How does a binder grip a surface that mixes exposed strand backbone, greasy side chains and acidic groups? That is the problem posed by this site on a DUF4136 domain-containing protein from Altibacter, where a strand lies near a helix. The structures and binding effects described here are model predictions, and experiments might show something different.

Target sequence: MRGTIVMMLLLFSIANTGCASFKTSIVYTYTDMNNNTYHISGNKVRFDPVTASESSSGYYSGGTPFACILSEKSFLQIASLAESLLDASETHRTKRAMRTAILSSTENGSRRSVILAPSEARETLETLLASLRPD

Starting nanobody (VHH): QVQLQESGGGLVQAGGSLRLSCAASGITSSIFRMAWYRQTPGKQRERIAIIIYDFLPSYVDSVKGRFTISRDDAKNTMYLQMNSLIPEDTAVYYCNLRIVRNYEFYRFWGRGTQVTVSS

Co-folded model of the target and the binder:
């Protein structure tokens, strides 16, 4: 199924290249302060939490992995927060200190990665991502 | 197809004002990002003002307080109000639009409009 989805997206992209100035495929990766990671690609989100065996204590778990399909509204909200955080240099740090997170985007083969200090926008992004978790 | 057209450029004396417009046609999807860039000969294009989705506008320090980006979503038009112009603002100004369609971003550039500020 993954190969079929990728092939359909590639075919759709080829069909659209003559109509748009520049098509941009962006993948976001958000790693929270506990190293739990969200991957956002197209309409899909995958959550890869830290497991107890991976944690330094041997007891911490970031929860259950999940994957979901985004509505267009959720995608726009997540993408706008991610892009805003990537642009807000005052929230960036040079070292992975306590309470920092990592946000990355890959656009046209180019990767940007920033270390984020705590901020209201970061909390809003985490709340949106957490809201995707099935209960 | 999406097309962008800037207007409102021209020659103005220092201290004066101009309002640039960027009209977008062919929009059938959500507008994700609107931005103004400028470029002087021999230099890289600089993003000077941006609106991302429903966030408040953001500006580079050199124009903050003097320039205002805004939008009229009903007309798919973005504006740049430029006040207290100085000769250093002389450049070609470009609008840039990013839309979302089928969870993919599409970037569009205008052709540019010249702004010349005389001393």
């Amino acid at each position: 199924m993954r190969g079929t989805i990728v092939m359909m997206l590639l075919l759709f992209s080829i069909a659209n290249t003559g109509c748009a100035s520049f098509k941009t495929s962006i993948v976001y990766t958000y790693t929270d302060m506990n190293n739990n990671t969200y991957h956002i690609s197209g309409n899909k989100v995958r959550f890869d939490p830290v497991t107890a065996s991976e944690s330094s204590s041997g007891y911490y778990s970031g929860g259950t992995p999940f994957a979901c399909i985004l509505s267009e509204k959720s995608f726009l909200q997540i993408a706008s927060l991610a892009e805003s955080l990537l642009d807000a240099s005052e929230t960036h740090r040079t070292k992975r200190a306590m309470r920092t997170a990592i946000l990355s985007s890959t656009e046209n083969g180019s990767r940007r990665s920033v270390i984020l200090a705590p901020s209201e926008a970061r909390e809003t992004l985490e709340t949106l991502l957490a809201s995707l978790r099935p209960d | 197809q999406v097309q962008l057209q800037e207007s409102g450029g021209g020659l103005v004396q220092a201290g004066g004002s101009l309002r640039l417009s960027c009209a977008a046609s062919g929009i059938t999807s959500s507008i994700f990002r609107m931005a103004w860039y400028r470029q002087t000969p021999g230099k890289q294009r600089e993003r000077i003002a941006i609106i991302i989705y429903d966030f408040l506008p953001s500006y580079v320090d050199s124009v903050k307080g003097r320039f205002t980006i805004s939008r009229d979503d009903a007309k798919n038009t973005m504006y740049l109000q430029m006040n207290s112009l100085i000769p250093e603002d002389t450049a070609v100004y470009y609008c840039n639009l990013r839309i979302v369609r089928n969870y993919e971003f599409y970037r569009f550039w205008g052709r540019g409009t010249q702004v010349t500020v005389s001393s």

Numbering runs sequentially along each chain. Initially, the binder's CDR3 loop pairs with the target strand at F22 and T24, while CDR1 and CDR2 rest on the helix. Each candidate is made from the best design so far, the incumbent, and compared with it.

After swapping S to D at position 30, how well does this binder bind?

Result: Probably about as well as before. In CDR1, serine only grazes target L76, whereas aspartate rests against it. A carboxylate has little to offer a leucine, and the swap is not kept.

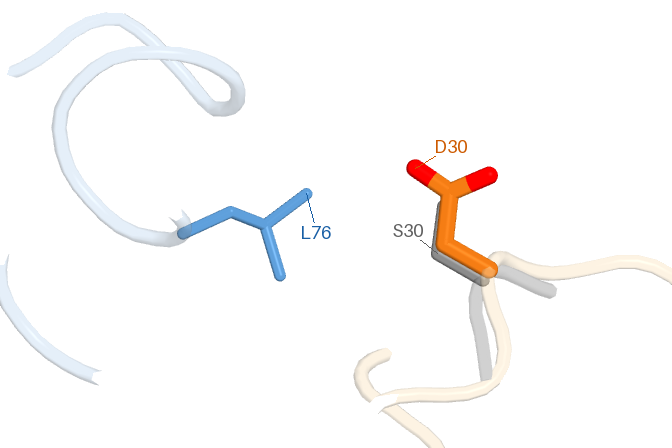
S to D at position 30 beside target L76, with the old side chain gray, the new one orange and the target blue. Throughout, dashed lines are the polar contacts of just the one model drawn; a bond that most other predictions lack is treated as absent in the text.

Is the effect of R to E at position 107 on affinity enhancing, neutral or detrimental?

Result: Enhancing, by prediction, and the swap is kept. Both CDR3 residues make a backbone hydrogen bond with target F22. The new glutamate also sits near the target's own E107, where like charges should repel, so the contacts do not explain the gain.

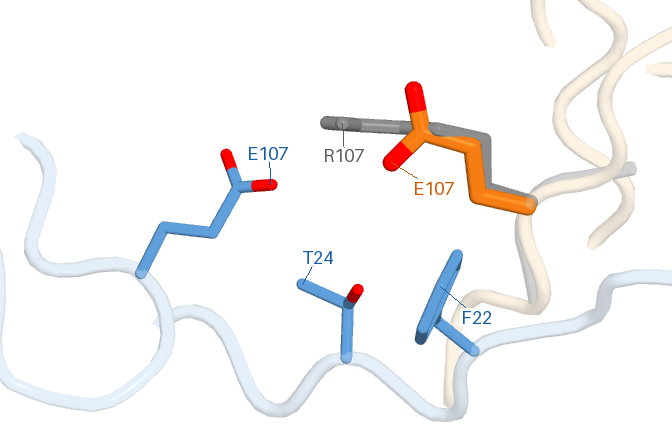
R to E at binder position 107, with target F22, T24 and E107.

Do S to Y at position 58, Y to N at position 103 and F to D at position 105 together make the association less stable?

Result: Yes, it is predicted to be far less stable, and the incumbent stays. Binder S58 hardly reaches target D87, but the two CDR3 rings cover target F75 and its surroundings. The candidate cannot be placed reliably on the target. Losing both rings is a plausible cause, though no swap can be blamed alone.

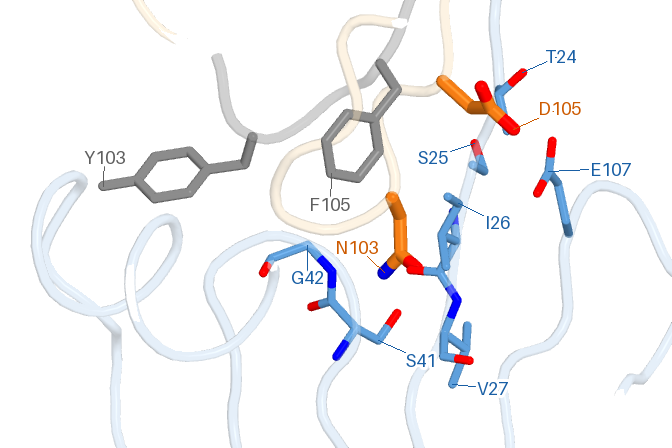
Y to N at position 103 and F to D at position 105, laid onto the earlier pose, with target T24, S25, I26, V27, S41, G42 and E107.

Is the candidate with F to N at position 105 a stronger or weaker binder than the incumbent?

Result: Weaker, as modelled, so it is dropped. Asparagine keeps the backbone bond to target T24 but gives up the ring's packing against I26 and F75. That greasy patch appears to need a nonpolar partner.

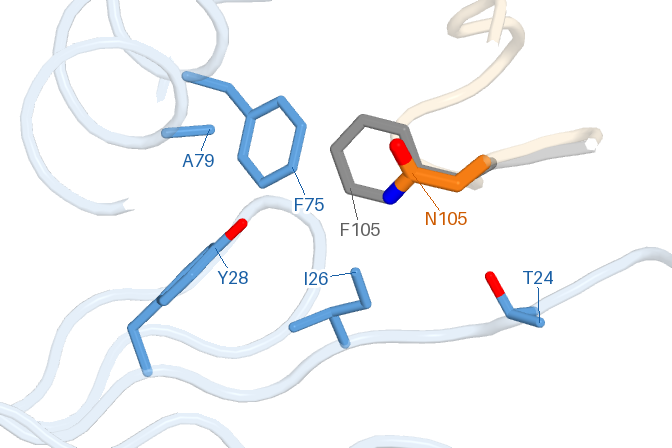
F to N at position 105, with target T24, I26, Y28, F75 and A79.

Is binding preserved, improved or reduced following D to N at position 54?

Result: Predicted to be preserved, and the incumbent stands. Neither residue at this CDR2 position makes lasting contact with the target, which may be why removing the charge matters little.

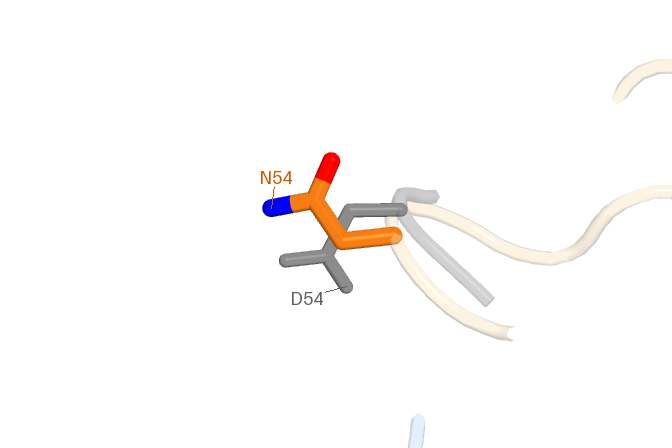
D to N at position 54, with no target residue near enough to draw.

Where does the candidate with F to L at position 32, R to Y at position 98 and F to Y at position 108 land relative to the incumbent?

Result: On par in predicted binding, and it is not adopted. Binder L32 holds target A79 and S80 but loses E83. Binder Y98 trades a salt bridge to target E107 for a hydrogen bond, and position 108 still lies against target S21. A tie can conceal gains and losses that cancel.

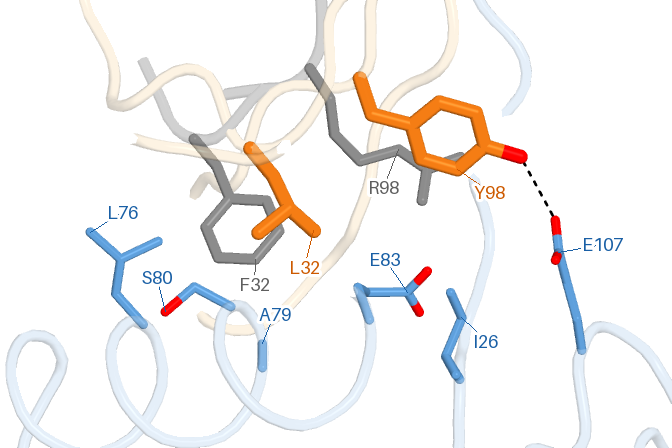
F to L at position 32 and R to Y at position 98, with target I26, L76, A79, S80, E83 and E107.

After F to M at position 108, how well does this binder bind?

Result: Probably about as well as before, so F108 stays. Methionine meets target S21 as the ring does, suggesting that this contact needs no aromatic group. A new salt bridge from binder R98 to target E83 brings no evident benefit.

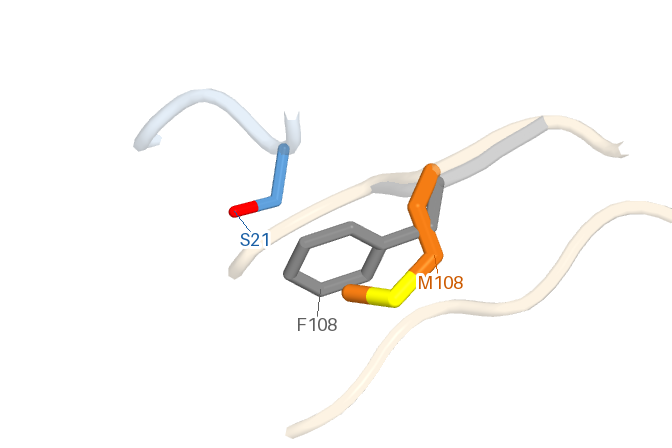
F to M at position 108 beside target S21, with the old binder laid onto the new pose.

Is Y to Q at position 103 enhancing, neutral or detrimental for affinity?

Result: Strongly detrimental in the prediction, so Y103 stays. Tyrosine nestles among target G42, N43, S71, E72 and F75, hydrogen bonding to the backbone of L70 and E72. Glutamine bonds to target N43 and the L70 backbone but packs only against N43 and E72. Hydrogen bonds apparently cannot replace the ring's broad surface.

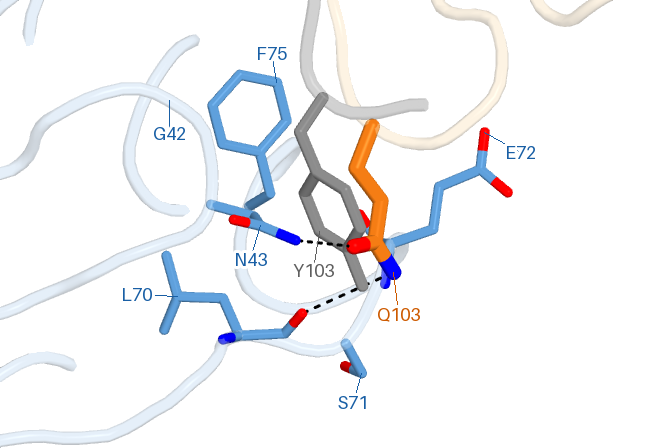
Y to Q at position 103, with target G42, N43, L70, S71, E72 and F75.

Does F to L at position 32, on its own, make the association less stable?

Result: No, it is predicted to become more stable, giving a new incumbent. This CDR1 leucine keeps target A79 and S80 and leaves the charged E83. Binder S30 gains target L76, binder Y103 gains L70, and binder I52 shifts from S80 to D87. The smaller side chain may let the loops settle better, and the earlier tie suggests that its companion swaps offset this benefit.

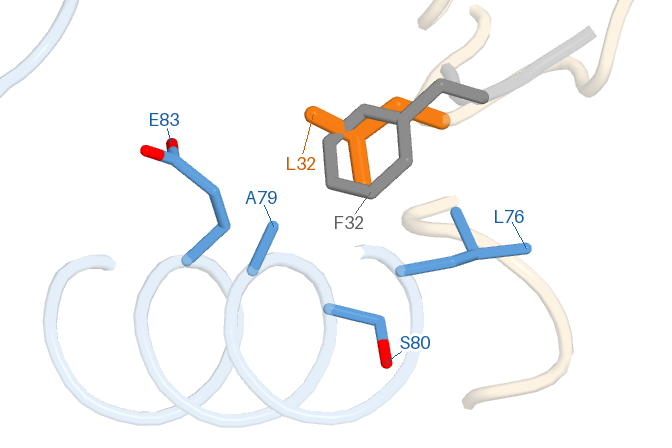
F to L at position 32, with target L76, A79, S80 and E83.

Does F to V at position 55 give a stronger or weaker binder than the incumbent?

Result: A weaker one, by prediction, and it is set aside. The CDR2 ring spans target S80 and S84, while valine reaches only S84. Binder I52 also leaves target D87 for S80 and S84, hinting that the branched valine alters how the loop sits.

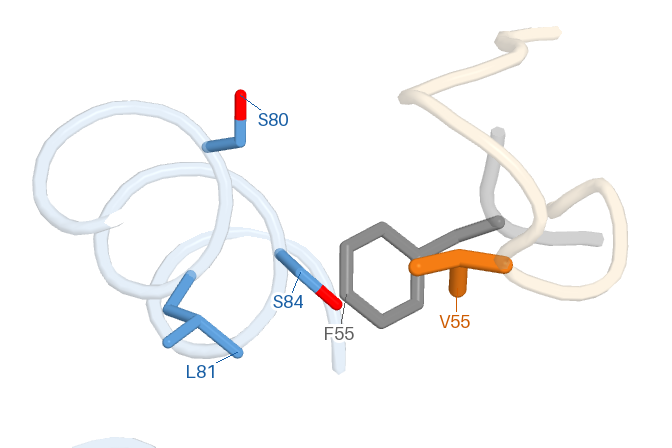
F to V at position 55, with target S80, L81 and S84.

Is binding preserved, improved or reduced following F to G at position 55?

Result: Preserved, as computed, and F55 stays. Glycine gives up both target S80 and S84 at no clear cost. Lost packing alone therefore cannot explain the valine result, which may instead reflect shape or backbone preference.

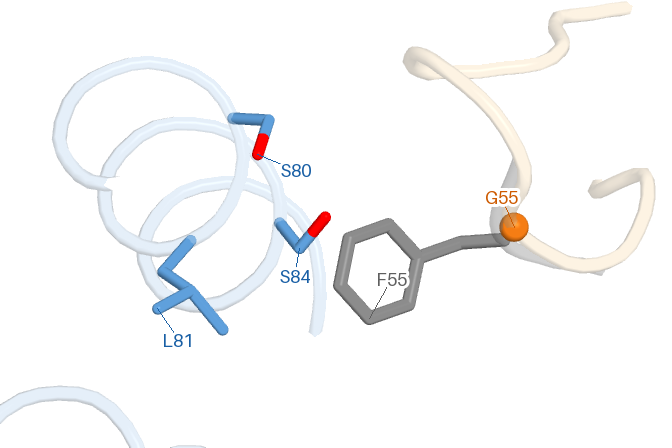
F to G at position 55, with target S80, L81 and S84.

Where does Y to F at position 103 land relative to the incumbent?

Result: On par in predicted binding, so tyrosine remains. Phenylalanine keeps all the packing but, lacking the hydroxyl, loses the hydrogen bonds to the backbone of target L70 and E72. The ring seems to do most of the work.

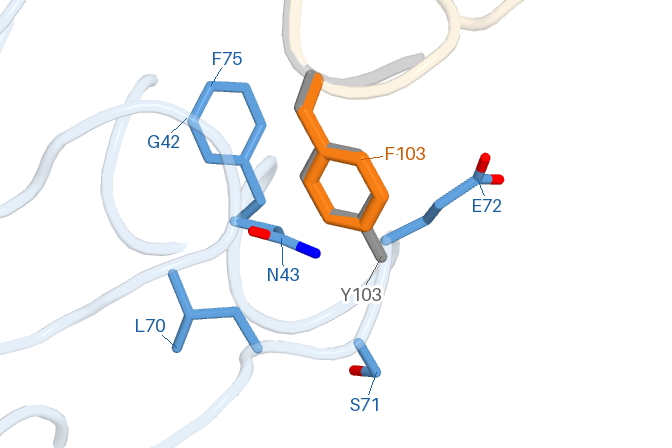
Y to F at position 103, with target G42, N43, L70, S71, E72 and F75.

After R to N at position 33, I to Y at position 52, Y to W at position 53 and E to I at position 107, how well does this binder bind?

Result: Probably better than before, and all four swaps carry forward. Binder Y52 lies against target E83 and S84, adding hydrogen bonds to D87 and the E83 backbone that isoleucine's side chain cannot make. Binder I107 keeps its backbone bond, packs against target F22 and T24, and removes the like-charge pairing with target E107. Binder N33 and W53 have no steady contacts, so the old Y53 packing on target L76 and S80 disappears. Positions 52 and 107 look helpful, but neither is isolated here.

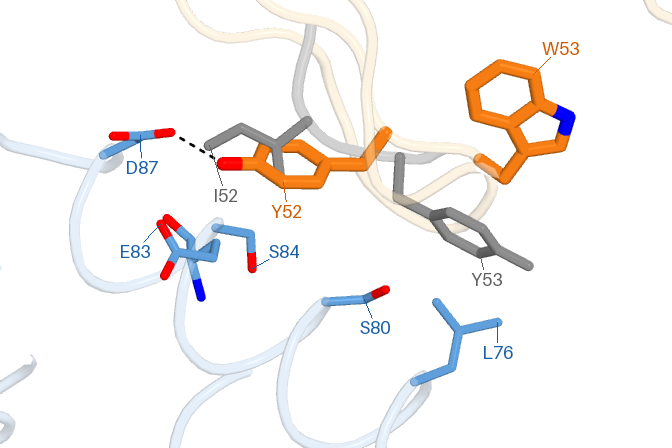
I to Y at position 52 and Y to W at position 53, with target L76, S80, E83, S84 and D87.

Are W to N at position 53, I to L at position 99 and F to V at position 105 jointly enhancing, neutral or detrimental?

Result: Enhancing for predicted affinity, and this candidate becomes the incumbent. Binder V105 retains the backbone bond to target T24 and packing on T24 and I26, but no longer reaches F75 or A79. Binder N53 just brushes the helix, and position 99 still has no steady contact. Elsewhere, binder L32 gains target L76 and binder Y103 adds a backbone bond to E72, while binder Y52 loses its bond to E83. The credit belongs to the group.

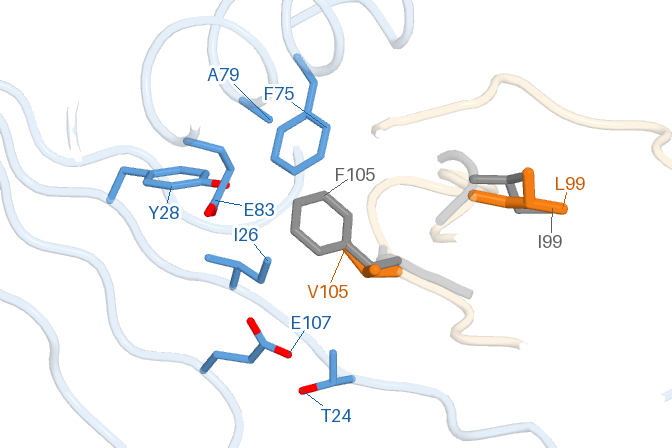
F to V at position 105 and I to L at position 99, with target T24, I26, Y28, F75, A79, E83 and E107.

Does Y to V at position 103 make the association less stable?

Result: Yes, it is expected to be less stable, and the incumbent holds. Valine still meets target N43, E72 and F75 but loses G42, L70, S71 and the hydrogen bonds. It is probably too small to fill this space.

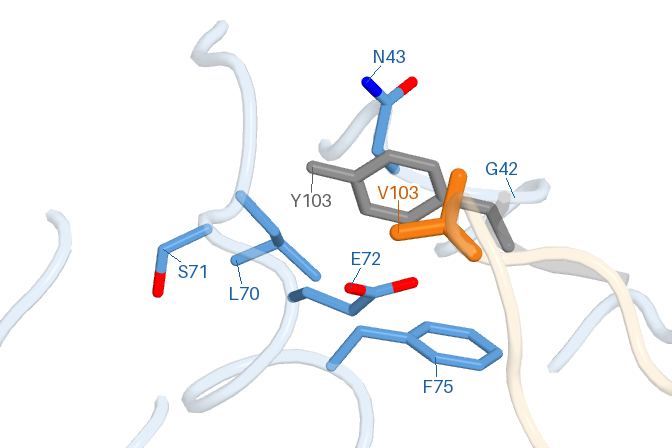
Y to V at position 103, with target G42, N43, L70, S71, E72 and F75.

Does Y to L at position 103 give a stronger or weaker binder than the incumbent?

Result: Weaker, as modelled, and it is not kept. Although longer, leucine reaches only the same target residues as valine. Greasiness alone seems insufficient without the reach of a flat ring.

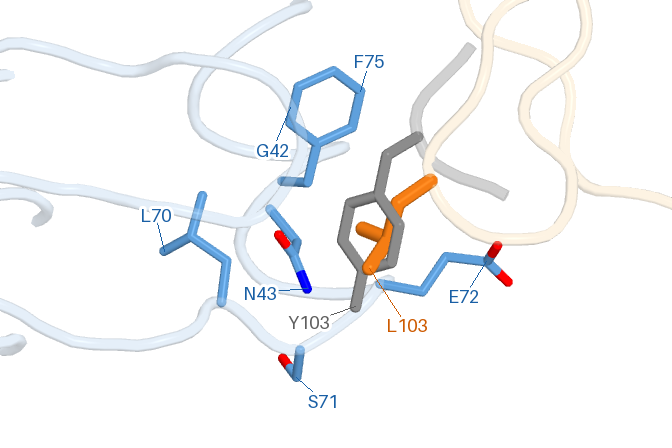
Y to L at position 103, with target G42, N43, L70, S71, E72 and F75.

The best design overall carries L32, N33, Y52, N53, L99, V105 and I107, and is predicted to bind far better than the start, with a confidently modelled interface.

Final sequence: QVQLQESGGGLVQAGGSLRLSCAASGITSSILNMAWYRQTPGKQRERIAIIYNDFLPSYVDSVKGRFTISRDDAKNTMYLQMNSLIPEDTAVYYCNLRLVRNYEVYIFWGRGTQVTVSS

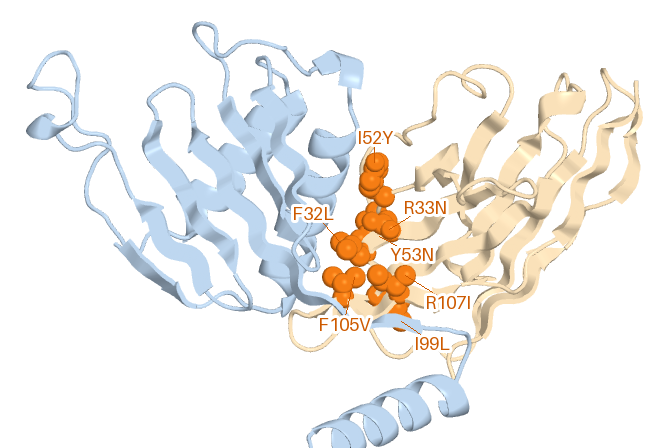
The final complex, with the target pale blue, the binder pale orange and side chains that differ from the start as orange spheres.

For this target, the predictions favor a CDR3 that pairs its backbone with target F22 and T24 and places an aromatic ring, Y or F, at binder position 103. They favor a nonpolar side chain at 105 against target I26, and leucine over phenylalanine at 32 against the helix. A hydrogen-bonding Y52 and nonpolar V105 and I107 also suit the binder, though their support comes only from combined swaps. Salt bridges from binder R47, R98 and E104 to target D87, E107 and K23 are present in the final design, but none is tested alone. The choices to avoid are nonaromatic residues at 103, small polar ones at 105 and valine at 55.